The target is a bacterial four helix bundle protein.

Target sequence: MEENFQFDFEKLKVYQFALDLIDEIFEIYKKLPREYKYSLGDNLLRASLSIANNLAEGSGKRSRIERGRYYRTSSDSTRECISIFNVLKRQKLLEEEKYTELRRDGREITSMIRGLIDSL

Starting antibody Fv, numbered sequentially along each chain: VH: QVQLQESGPGLVKPSQTLSLTCSFSGFSLSTSASTVGWIRQPSGKGLEWLAHINFNDDKYYNPSLKSRLTISKDTSKNQVSLKITSVTAADTAVYFCAHDSQVPSNPWYWGQGTLVTVSS VL: DIQMTQSTSSLSASVGDRVTITCRASQSVNDSVNWYQQKPGKAVKLLIYYYSNLQSGVPSRFSGSGSGTDYTLTISSLQQEDFATYFCQQYLSRRWTFGQGTKLEIK

Every structure and binding outcome here comes from computation, not experiment.

Q: What do VH Asn56His and Asp58Ser, both in CDR-H2, do to the starting design?

A: Predicted affinity falls, so the start remains the reference. VH Asn56 hydrogen-bonds to target Ser111, and VH Asp58 forms a salt bridge with target Arg107. Losing that charge pair may hurt, but the variant cannot be placed reliably.

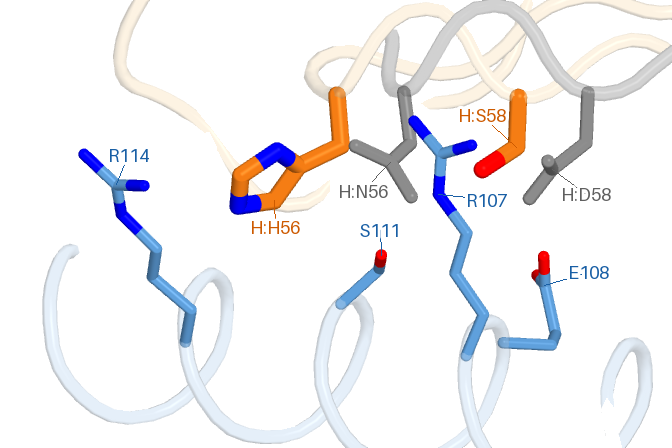
VH Asn56His and Asp58Ser, old side chains gray and new ones orange, with target Arg107, Glu108, Ser111 and Arg114 in blue. Throughout, dashed lines are the polar contacts of just the one model drawn; the text counts only contacts that most of the models share.

Q: What if VH Asp58Ser comes with VH Val103Ala in CDR-H3?

A: This design underperforms in silico. Its binding geometry is uncertain, but VH Val103 only grazes target Ser119, making the lost charge opposite target Arg107 the likelier cause.

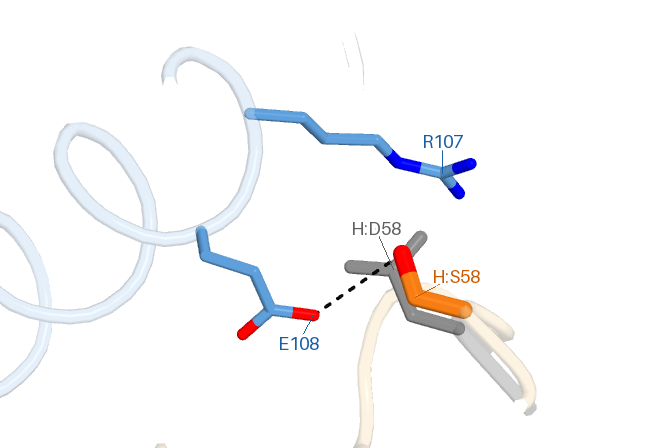
VH Asp58Ser beside target Arg107 and Glu108.

Q: How do VH Asp100Asn in CDR-H3 and VL Leu92Asp in CDR-L3 fare?

A: Predicted affinity falls sharply, and no dependable arrangement emerges. The first swap neutralizes the salt-bridge partner of target Lys13. The second puts an acid where leucine rests against target Asp20, which probably causes repulsion.

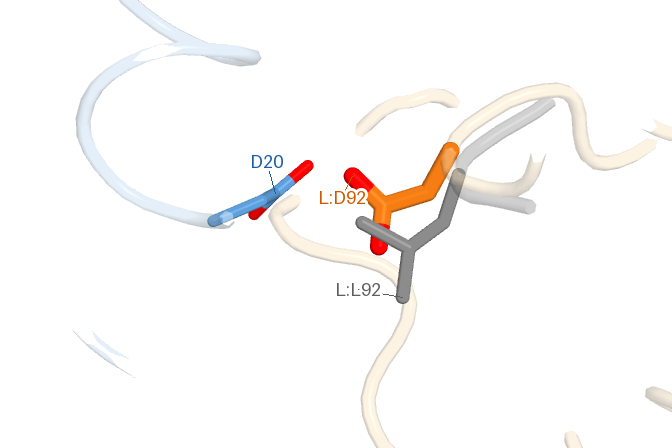
VL Leu92Asp near target Asp20, with the variant laid onto the earlier design's pose.

Q: What about VH Asp100Ala and Pro104Lys, both in CDR-H3?

A: The pair is computed to be strongly unfavorable. Alanine cannot form the salt bridge to target Lys13, and lysine replaces a proline lying against target Lys11 and Leu12. The new contacts are uncertain, but a more positive loop plausibly suits this lysine-rich patch poorly.

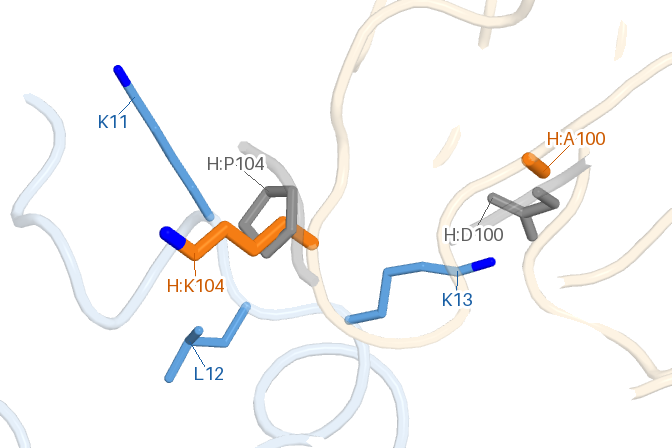
VH Pro104Lys and Asp100Ala with target Lys11, Leu12 and Lys13.

Q: What follows from VH Ser101Gly in CDR-H3 and VL Tyr91Leu in CDR-L3?

A: The design underperforms badly in silico and has no trustworthy placement. VL Tyr91 leans on target Lys13 and hydrogen-bonds to target Gln16, a bond leucine's side chain cannot make. VH Ser101 hardly reaches the target, though glycine could loosen its loop.

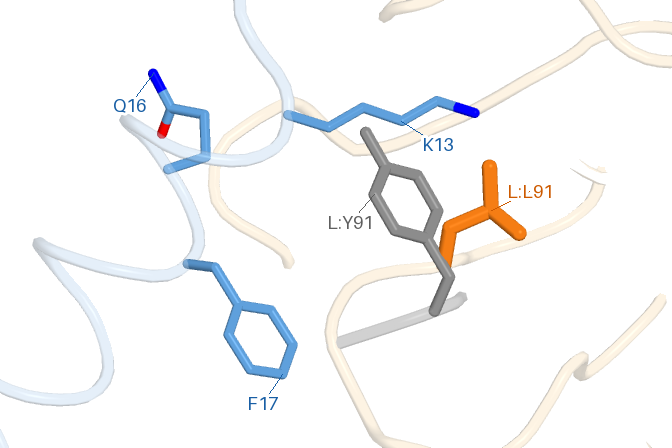
VL Tyr91Leu among target Lys13, Gln16 and Phe17.

Q: What happens with VH Ser105Ala in CDR-H3 and VL Ser93Asn in CDR-L3?

A: Predicted affinity rises, and this becomes the reference. Neither position holds a steady target contact before or after, so the effect is presumably indirect. VH Ala33 now meets target Met112, and VH Gln102 touches target Val14 and hydrogen-bonds to its backbone, while VL Leu92 eases off target Asp20.

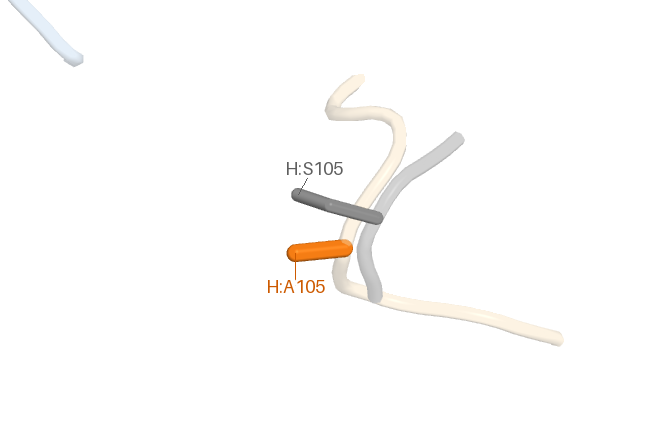
VH Ser105Ala, with no target residue close enough to draw.

Q: How does the reference respond to VH Gln102Asn in CDR-H3 and VL Ser32Gln in CDR-L1?

A: The swaps are computed to be favorable, and both are kept. The shorter VH Asn102 trades target Lys13 and Val14 for Met112. VL Gln32 hydrogen-bonds to target Asp20, apparently spanning a gap that serine cannot. VL Tyr91 also gains contact with target Phe17.

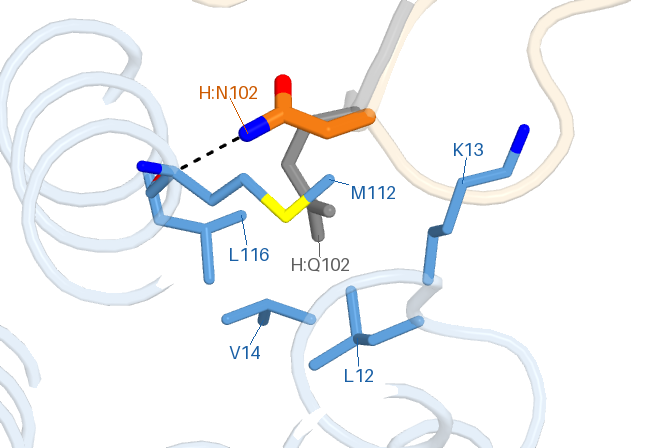
VH Gln102Asn with target Leu12, Lys13, Val14, Met112 and Leu116.

Q: What comes of VH Asn56Asp with VL Asn53Trp in CDR-L2?

A: Predicted affinity falls, and the reference stands. VH Asp56 still bonds to target Ser111 but loses Arg107. The tryptophan keeps target Gln6 and Lys11 and adds Asn4, Phe7 and Asp8, so a wider footprint need not mean tighter predicted binding.

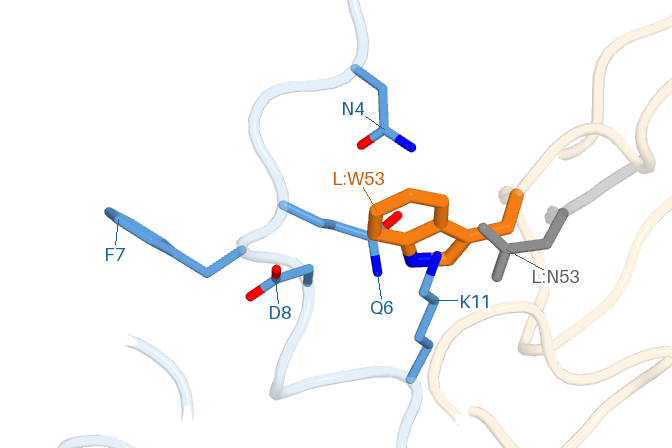
VL Asn53Trp with target Asn4, Gln6, Phe7, Asp8 and Lys11.

Q: And VH Asn56Ala with VH Asp100Trp?

A: This design underperforms in silico. Alanine retains a backbone hydrogen bond with target Arg107 but loses the bond to Ser111. Tryptophan lies against target Lys13 and Phe17 in place of the salt bridge. The added packing seemingly fails to repay the polar losses.

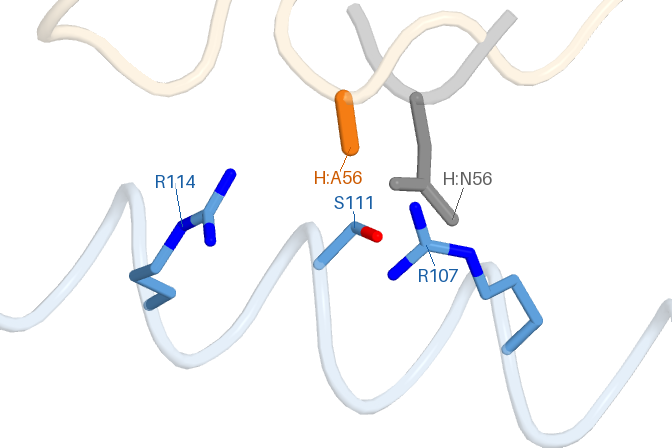
VH Asn56Ala near target Arg107, Ser111 and Arg114.

Q: What is the effect of VH Asp100Ser with VL Leu92Lys?

A: Predicted affinity holds about level, and neither swap is kept. Serine hydrogen-bonds to target Lys13, lysine settles against target Asp20, and VL Asn30 gains a bond to target Asp23. These contacts may offset the lost salt bridge.

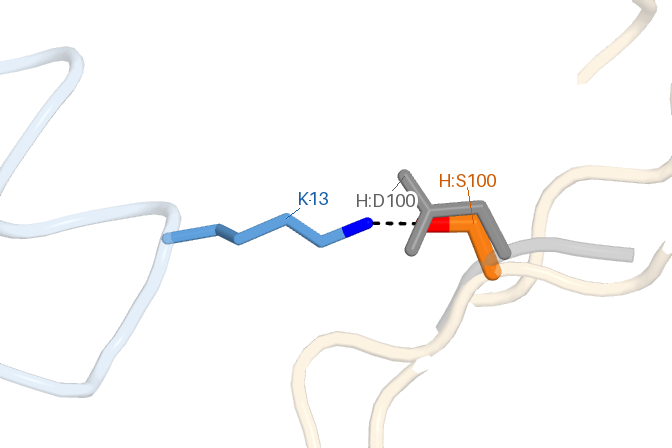
VH Asp100Ser beside target Lys13.

Q: How do VL Gln32Ser and Leu92Ser compare with the reference?

A: They are computed to be highly unfavorable. VL position 32 loses its hydrogen bond to target Asp20, whereas VL position 92 only brushes that residue either way. This points toward the glutamine, though the swaps are not tested separately.

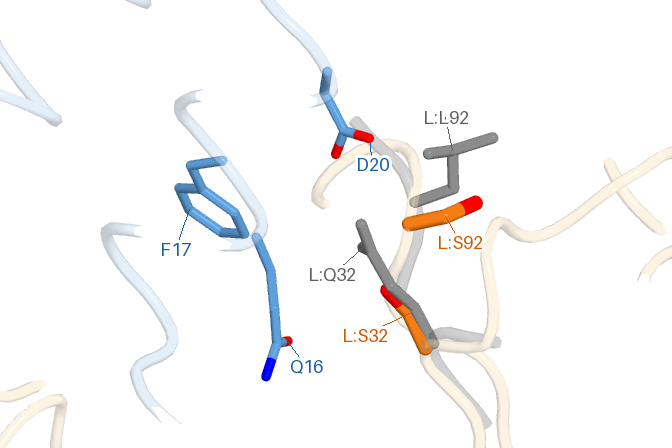
VL Gln32Ser and Leu92Ser with target Gln16, Phe17 and Asp20.

Q: What about VH Asn56Trp with VL Arg94Gln in CDR-L3?

A: Predicted affinity falls. Tryptophan still engages target Arg107 and Ser111. Glutamine stays against target Phe17 and Glu108 but, being neutral, gives up the salt bridges to Asp105 and Glu108, the likelier cost.

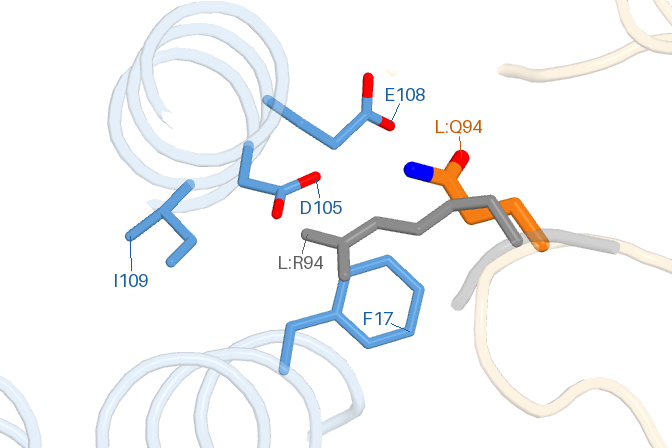
VL Arg94Gln with target Phe17, Asp105, Glu108 and Ile109.

Q: Where do VH Asn56Ser and Pro104Arg lead?

A: The design roughly ties in silico, leaving the reference in place. Serine lets go of target Arg107 but preserves the hydrogen bond to Ser111. Arginine, like the proline it replaces, only skims the target, which may explain why it is tolerated.

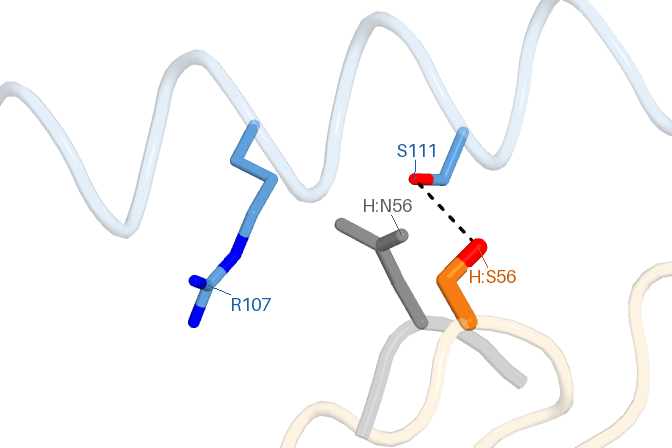
VH Asn56Ser beside target Arg107 and Ser111.

Q: What do VH Ala33Ser in CDR-H1 and VL Tyr50Ser in CDR-L2 do?

A: They are computed to be unfavorable. VH position 33 loosens its hold on target Met112. VL Ser50 hydrogen-bonds to target Gln6 and Gln16, but the ring covering those residues and Glu10 is gone, as is the bond from VL Ser52 to target Gln6. Lost packing probably outweighs the new contacts.

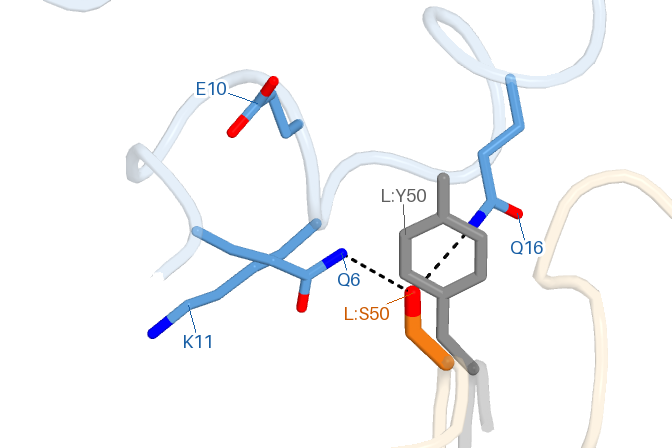
VL Tyr50Ser with target Gln6, Glu10, Lys11 and Gln16.

Q: What if VH Phe55Val in CDR-H2 accompanies VL Leu92Lys?

A: The design outperforms the reference in silico and replaces it. Valine makes less contact with target Ser111 than phenylalanine, lysine scarcely reaches target Asp20, and VL Arg94 loses some packing against target Glu108. The contacts do not explain the gain, although lysine may feel a longer-range attraction to target Asp20.

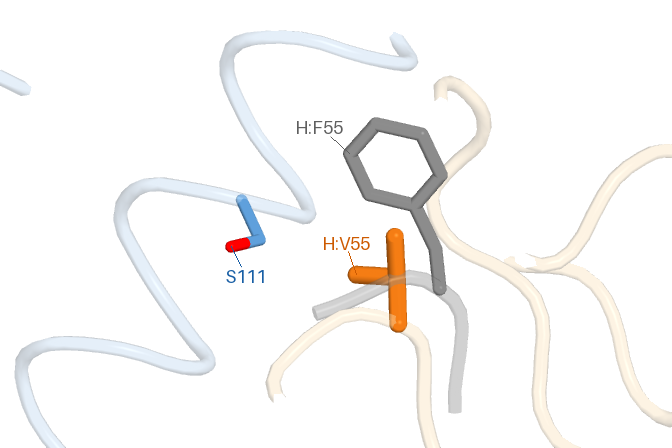
VH Phe55Val beside target Ser111.

Q: How do VH Asp58Lys and Asp100Ser fare?

A: Predicted affinity falls steeply, so neither is kept. The salt bridges to target Arg107 and Lys13 both vanish, and the new lysine may repel target Arg104 and Arg107. Fresh backbone hydrogen bonds between CDR-H3 and target Lys13 and Val14 apparently cannot compensate.

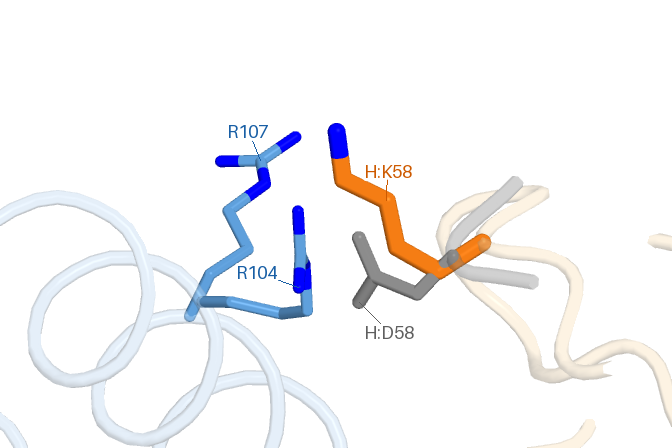
VH Asp58Lys with target Arg104 and Arg107.

Q: Which design is best overall?

A: It carries VH Phe55Val, Gln102Asn and Ser105Ala with VL Ser32Gln, Leu92Lys and Ser93Asn. It far outperforms the start in silico, and its interface is modelled with confidence.

Final sequence: VH: QVQLQESGPGLVKPSQTLSLTCSFSGFSLSTSASTVGWIRQPSGKGLEWLAHINVNDDKYYNPSLKSRLTISKDTSKNQVSLKITSVTAADTAVYFCAHDSNVPANPWYWGQGTLVTVSS VL: DIQMTQSTSSLSASVGDRVTITCRASQSVNDQVNWYQQKPGKAVKLLIYYYSNLQSGVPSRFSGSGSGTDYTLTISSLQQEDFATYFCQQYKNRRWTFGQGTKLEIK

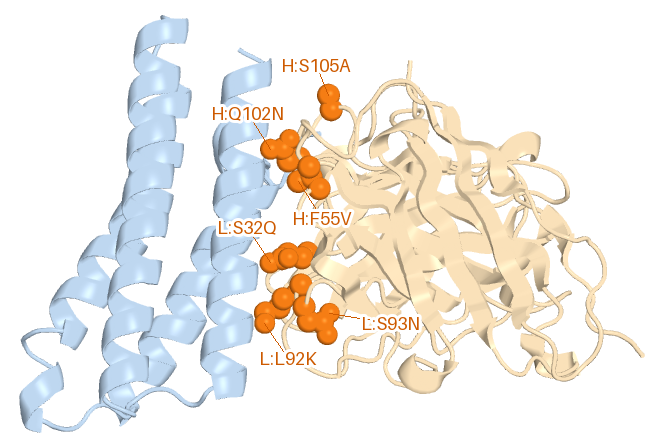
The whole final complex, target pale blue and binder pale orange, with side chains that differ from the start as orange spheres.

Q: What does this target want from a binder?

A: The predictions favor matched charges: VH Asp58 opposite target Arg107, VH Asp100 opposite target Lys13, and VL Arg94 opposite target Asp105 and Glu108. They also favor neutral hydrogen-bonding side chains, with VL Asn30 and Gln32 at target Asp20, VL Ser52 and Asn53 at target Gln6, and VH Asn56 at target Ser111.

Tyrosines at VL 50 and 91 supply packing around target Gln16 and Phe17, while the compact VH Asn102 sits against target Met112. Loop positions without direct contact can matter too.

The predictions argue against trading those tyrosines for smaller residues, shortening VL Gln32, placing an acid near target Asp20, or removing salt bridges without compensation. Since every design pairs two swaps, each single-position preference remains an inference.